Engineer: The target is a putative transferase from Pseudomonadota, possibly just one domain of it: MHVTHKSSYNPDGNPLTIGEDVTVGHKVMLHGCTIGNRVLVGMGSILLDGAIVEDDVMIGAGSLVPQNKRLESGYLYLGSPVKQIRPLSDEEEGWVTLFRE

The starting design is an 80-residue minibinder: MYWLYEVNLRVNGFEMPNAVIARSEREARRIAERRKRAVEKLGYRVEILGIEYDPVEIPEYLVEQINEQTFEGLLMVISQ

Predicted starting complex, target first:
């Protein structure tokens, strides 16, 4: 049985918005969060209600973004809960934009 | 009422956080100890460095799924 469940708690609950060129890995759980443009969300990650992911962010596999946390543009985040690790490299910045078209 | 606890682990010398959803610090420690034992059975050396409370309430119906995924996430990180 698939253990990942979409919330039926509030069909009119916190909106989920996702920008352009966003890659979401397998088993990611997204709750009423806001995700900007050119974001990679690593497999198995959890983004909780009210989280804001700015443009040009990478979230490493197995990460948890707590409720109302804001992830600053241009950085790699990793961990459960996430820590800001370092700025994206030129290669990583190119990676998040590779799928633009 | 369920809350987010940050369990600070050291696995084979590397420090890493691992979130646990629980009703109390005592319950969070029980879960962390269970995870520690499971990871040790895989051949790793694990220490629990501390448990910190995060005032983030987690709805009960999400608790099991989040706890499963944070354990899976721990396993992903340590196997790299």
């Amino acid at each position: 049985m698939h253990v990942t469940h979409k919330s039926s708690y509030n069909p009119d609950g916190n909106p989920l918005t996702i920008g352009e060129d966003v890659t979401v890995g397998h088993k990611v759980m997204l709750h009423g969060c806001t995700i900007g443009n050119r974001v990679l969300v690593g497999m198995g990650s959890i983004l909780l209600d009210g989280a804001i992911v700015e443009d040009d962010v990478m979230i490493g596999a197995g990460s948890l973004v707590p409720q109302n946390k804001r992830l600053e543009s241009g950085y790699l985040y990793l961990g459960s809960p996430v820590k800001q690790i370092r700025p994206l490299s030129d290669e990583e910045e190119g990676w998040v934009t590779l799928f633009r078209e | 009422m369920y809350w987010l606890y940050e369990v600070n682990l050291r696995v084979n010398g590397f420090e890493m956080p691992n979130a646990v959803i629980a009703r109390s610090e005592r319950e969070a420690r029980r879960i962390a100890e269970r995870r520690k034992r499971a990871v040790e059975k895989l051949g790793y050396r694990v220490e629990i460095l501390g448990i910190e409370y995060d005032p983030v309430e987690i709805p009960e119906y999400l608790v099991e799924q989040i706890n499963e995924q944070t354990f899976e996430g721990l396993l992903m990180v340590i196997s790299q």

What is the site like?

Analyst: The target presents Met29, His31 and Lys83 on strands. Its loops supply Lys27, Val28, Met43 to Ile46, Leu48, Ala61, Gly62, Leu64, Pro66, Gln67 and Gly79 to Pro81. Every structure and binding verdict here is computed, not measured.

Engineer: Would p.Ala19Leu tighten or loosen the binder's grip on the target?

Analyst: Loosen it, by prediction. This puts a larger hydrophobic side chain on the binder's second strand. Neither it nor the starting design has a reliable pose, so contacts cannot explain the drop.

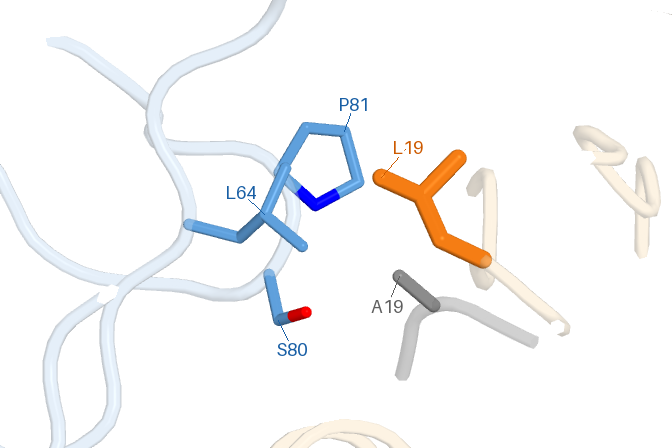
The binder's p.Ala19Leu, old side chain gray and new orange, with target Leu64, Ser80 and Pro81 in blue. In every panel, a dashed line is a polar contact in that particular model; only those that persist from model to model count as bonds in the text.

Engineer: Does p.Ala19Arg+p.Leu62Asp weaken binding?

Analyst: Yes, it is predicted to. Charges replace nonpolar side chains on the second strand and second helix. The pose stays uncertain, and neither substitution can be singled out.

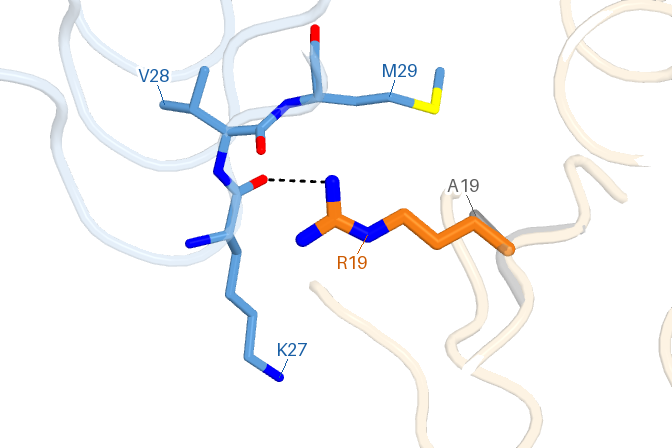
The p.Ala19Arg substitution, with the old binder laid onto the new pose, and target Lys27, Val28 and Met29.

Engineer: Could p.Met76Ser give the binder a tighter hold?

Analyst: No, the modelled hold is looser. The second helix trades a long nonpolar side chain for a small polar one. Lost hydrophobic surface may matter, but there is no dependable pose to check.

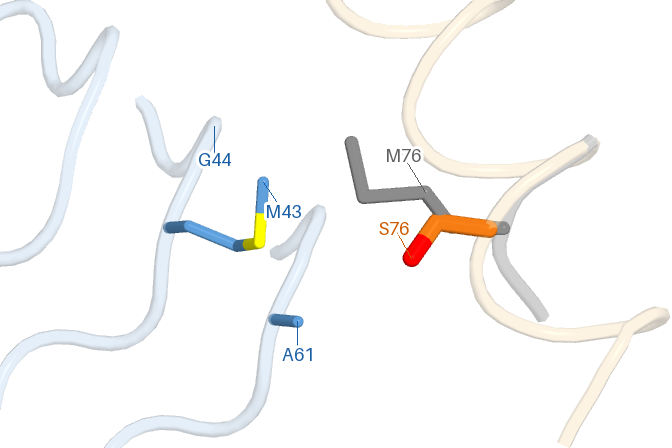
The p.Met76Ser substitution with target Met43, Gly44 and Ala61.

Engineer: Explain what p.Asn18Gly+p.Ile66Leu does to binding.

Analyst: It impairs predicted binding. The second strand loses a side chain and a hydrophobic residue on the second helix changes shape. With the placement unresolved, the cause is unclear.

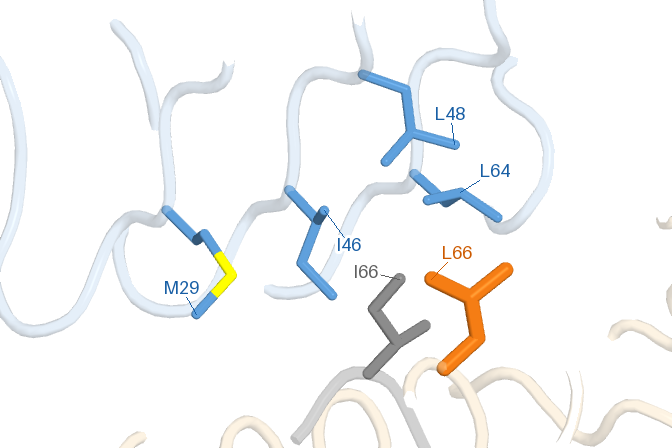
The p.Ile66Leu substitution with target Met29, Ile46, Leu48 and Leu64.

Engineer: Does the p.Tyr61His variant still hold onto the target as well as before?

Analyst: Yes, about as well, in the prediction. One polar aromatic replaces another on the second helix, and the pose remains unsettled. The starting design stays the running best.

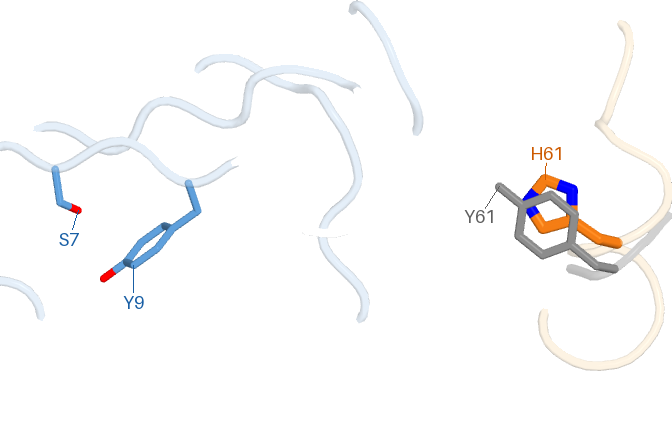
The p.Tyr61His substitution with target Ser7 and Tyr9.

Engineer: Would p.Asn18Asp tighten or loosen the grip?

Analyst: It is expected to loosen it. The strand side chain keeps its size but gains a negative charge. No trustworthy contacts are available to explain the result.

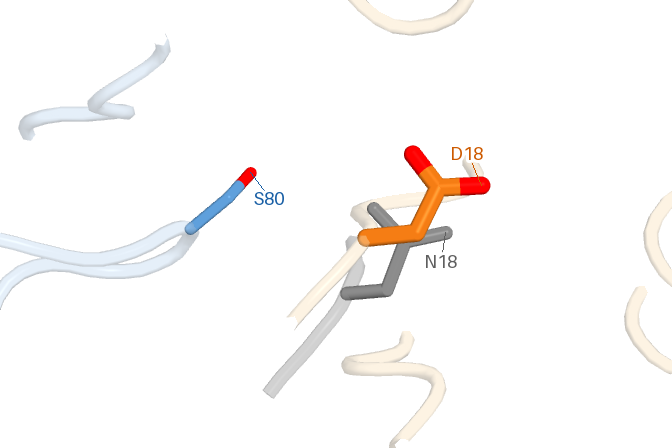
The p.Asn18Asp substitution with target Ser80.

Engineer: Does p.Val56Ile weaken binding?

Analyst: No, predicted binding looks unaffected. Ile56, in a binder loop, rests against target Pro66 and Gln67, whereas the valine version has no reliable placement. That brings no clear gain, so valine stays.

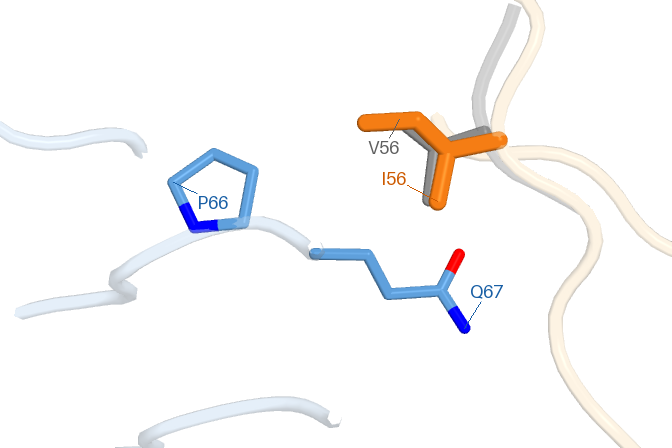
The p.Val56Ile substitution with target Pro66 and Gln67.

Engineer: Could p.Leu4Tyr give a tighter hold?

Analyst: No, a looser one is predicted. A bulky aromatic enters the binder's first strand, but the pose is too uncertain to say whether it crowds anything.

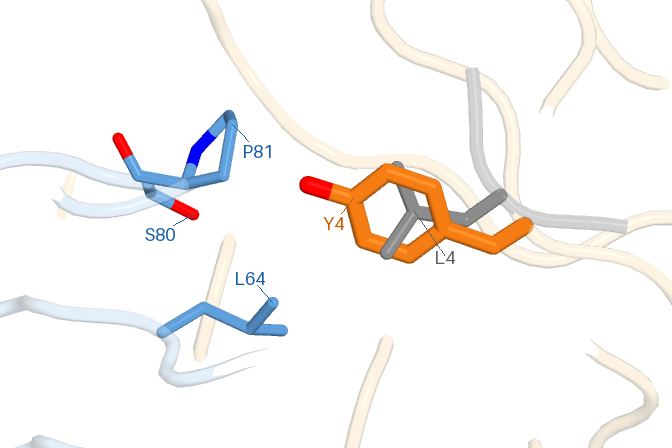
The p.Leu4Tyr substitution with target Leu64, Ser80 and Pro81.

Engineer: Explain what p.Gln69Met does to binding.

Analyst: It greatly enhances predicted binding. Where the glutamine version has no settled pose, Met69 on the binder's second helix lies against target Met29 and Ile46. A flexible nonpolar side chain probably suits this hydrophobic patch better than an amide, which is costly to strip of water. This becomes the running best.

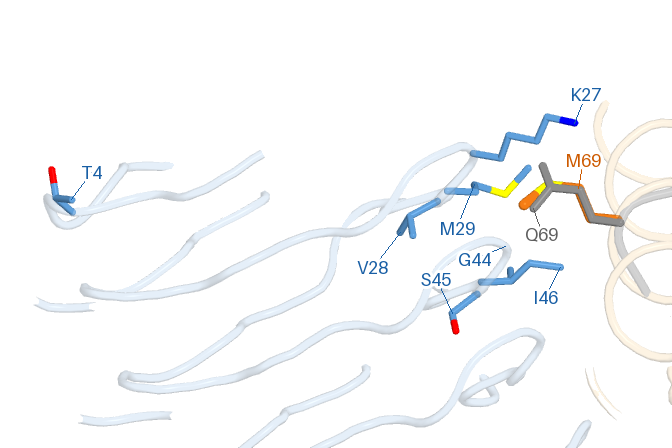
The p.Gln69Met substitution with target residues including Met29, Gly44, Ser45 and Ile46.

Engineer: Does the p.Leu62Met+p.Met69Gln variant hold on as well as the running best?

Analyst: No, it is predicted to hold far less well. Binder residue 62 touches target His31 either way. Gln69 still meets target Met29 and Ile46 and adds hydrogen bonds to the backbone of Lys27, Gly44 and Ser45, while binder Tyr61 loses its bond to target His31. Two substitutions share this result, but the previous round points toward losing Met69: the added hydrogen bonds seem a poor substitute for nonpolar packing.

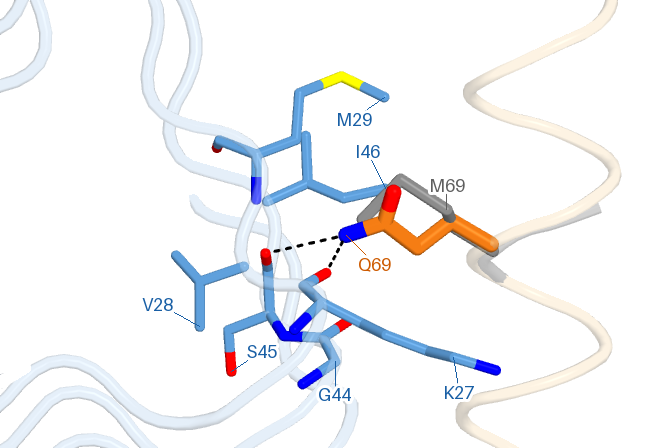
The p.Met69Gln substitution with target Lys27, Met29, Gly44, Ser45 and Ile46.

Engineer: Would p.Val56Asp tighten or loosen the grip?

Analyst: Tighten it, the prediction says. Binder Val56 sits against target Gln67, while Asp56 only grazes Gln67 and Asn68, so the contacts don't explain the gain. Perhaps a charged residue suits this loop's polar surroundings, which would also fit isoleucine bringing no benefit. Asp56 joins Met69 in the running best.

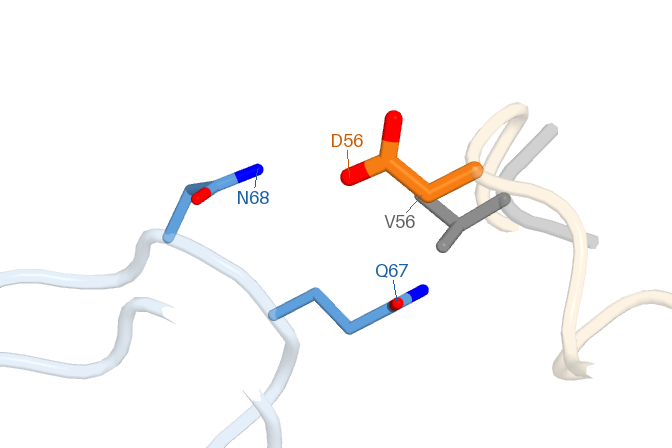
The p.Val56Asp substitution with target Gln67 and Asn68.

Engineer: Does p.Met16Leu weaken binding?

Analyst: Yes, in the model it does. Neither side chain, on the binder's second strand, makes lasting contact with the target, so any effect is presumably indirect.

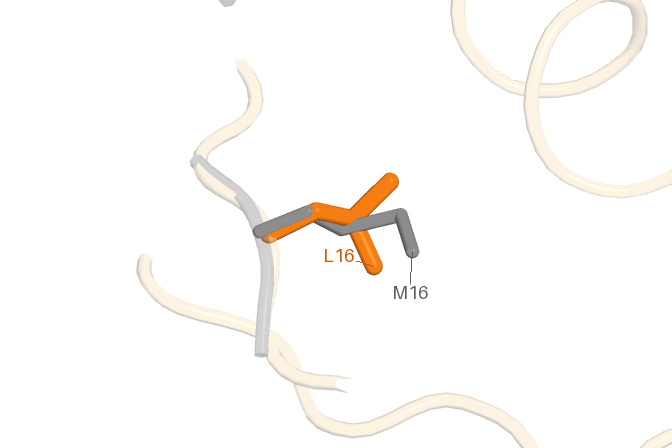
The p.Met16Leu substitution, with no target residue close enough to draw.

Engineer: Could p.Asn18Leu give a tighter hold?

Analyst: No, the computed hold is far looser. Binder residue 18 keeps its backbone hydrogen bond with target Ser80. However, binder Ala19 loses a backbone bond to that serine, and binder Thr70 comes to rest on it. Aspartate also fares worse here, as does glycine in a paired substitution, so asparagine may help set the strand's local geometry.

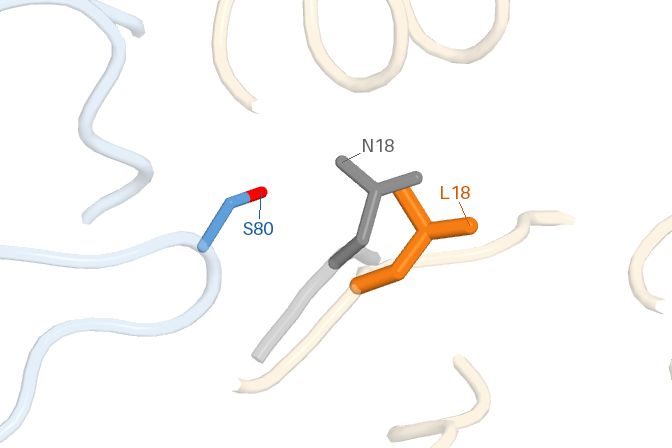
The p.Asn18Leu substitution with target Ser80.

Engineer: Explain what p.Glu57Thr does to binding.

Analyst: It leaves predicted binding about unchanged. This binder loop residue hydrogen-bonds to target Gln67 through its own backbone, which threonine does too. Glu57 stays.

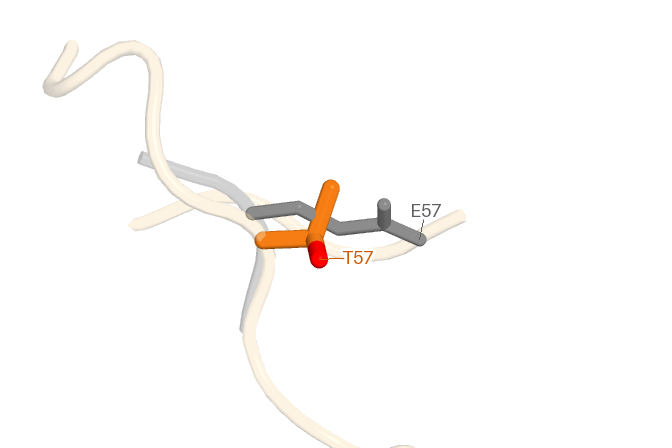
The p.Glu57Thr substitution, with no target residue near enough to draw.

Engineer: Does the p.Pro17Asn+p.Pro55Asn variant hold on as well as before?

Analyst: Yes, and even better, by prediction. On the binder's second strand, Asn17 keeps proline's contact with target Gly79 and Ser80 and adds hydrogen bonds to the backbone of Ser80 and Pro81. Binder loop residue 55 has no persistent target contact in either form. Elsewhere, binder Leu4 shifts from target Leu64 to Pro66, and binder Asp56 gains a hydrogen bond to target Gln67. Unlike proline, asparagine can donate hydrogen bonds, which makes position 17 a plausible contributor, but neither substitution is tested alone. Both enter the running best.

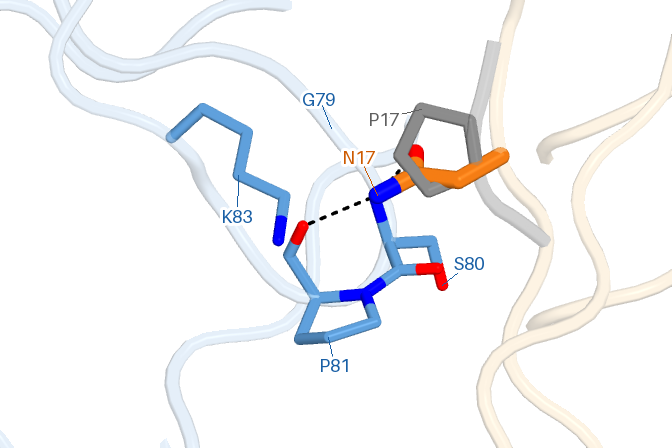
The p.Pro17Asn substitution with target Gly79, Ser80, Pro81 and Lys83.

Engineer: Would p.Gly73Pro tighten or loosen the grip?

Analyst: Loosen it greatly, according to the prediction. Binder Gly73 only brushes target Gly62, and proline presses against it. Meanwhile binder Asn17 loses contact with target Gly79, and binder Met76 with target Gly44. Proline may distort the second helix or wedge it away from the surface.

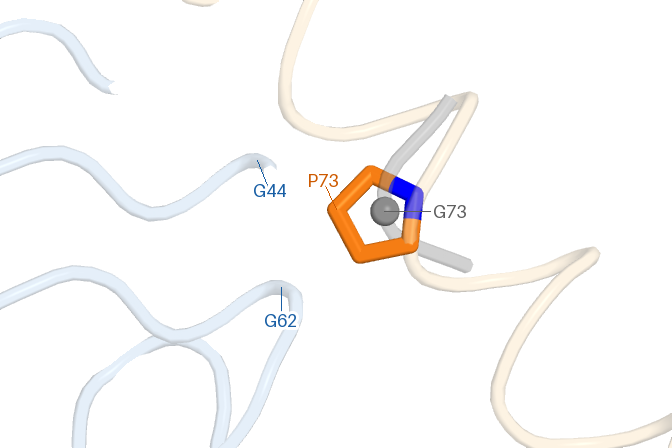
The p.Gly73Pro substitution with target Gly44 and Gly62.

Engineer: Does p.Glu57Arg weaken binding?

Analyst: No, modelled binding looks unaffected. The binder's backbone bond to target Gln67 survives the charge reversal, as it does with threonine, suggesting that the side chain matters little. The running best keeps Glu57.

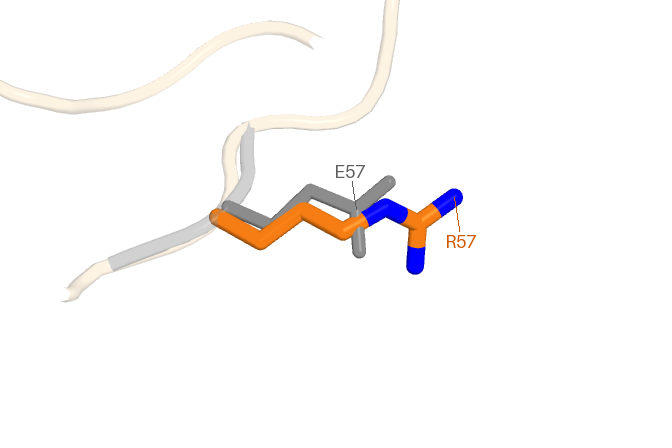
The p.Glu57Arg substitution, with no target residue within drawing range.

Engineer: Which design comes out best overall?

Analyst: The one carrying p.Pro17Asn+p.Pro55Asn+p.Val56Asp+p.Gln69Met. Its predicted binding is far better than the start's, and its modelled interface is confident. Its sequence is: MYWLYEVNLRVNGFEMNNAVIARSEREARRIAERRKRAVEKLGYRVEILGIEYDNDEIPEYLVEQINEMTFEGLLMVISQ

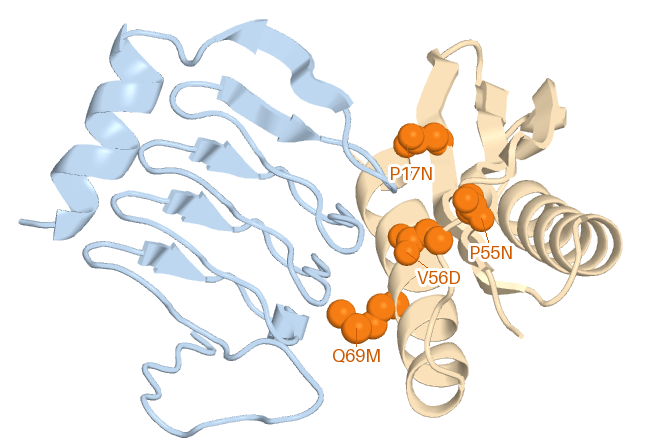
The final complex, target pale blue and binder pale orange, with side chains that differ from the start as orange spheres.

Engineer: So what does this target want from a binder?

Analyst: The predictions favor a helix that lays nonpolar side chains on the target, above all Met69 against target Met29 and Ile46. Around it, binder Leu62 meets target His31, Ile66 meets Leu48, and Met76 meets Met43 and Gly44. Polar residues complete that face, with binder Gln65 resting on target Met29 and Tyr61 hydrogen-bonding to His31.

They also favor a strand that hydrogen-bonds along target Ser80 and Pro81, with asparagines at binder positions 17 and 18 and a small alanine at 19. On the neighboring strand, binder Leu4 touches target Pro66, and Glu6 forms a salt bridge with target Lys83. Facing target Gln67, the binder loop does better with aspartate than valine at 56, while 57 bonds through its backbone and accepts varied side chains.

In the binder, the predictions argue most strongly against glutamine at 69, leucine at 18 and proline at 73. Leucine at 16 also fares worse, as do bulkier residues at 4 and 19 and serine at 76, though those last three are judged without a reliable pose.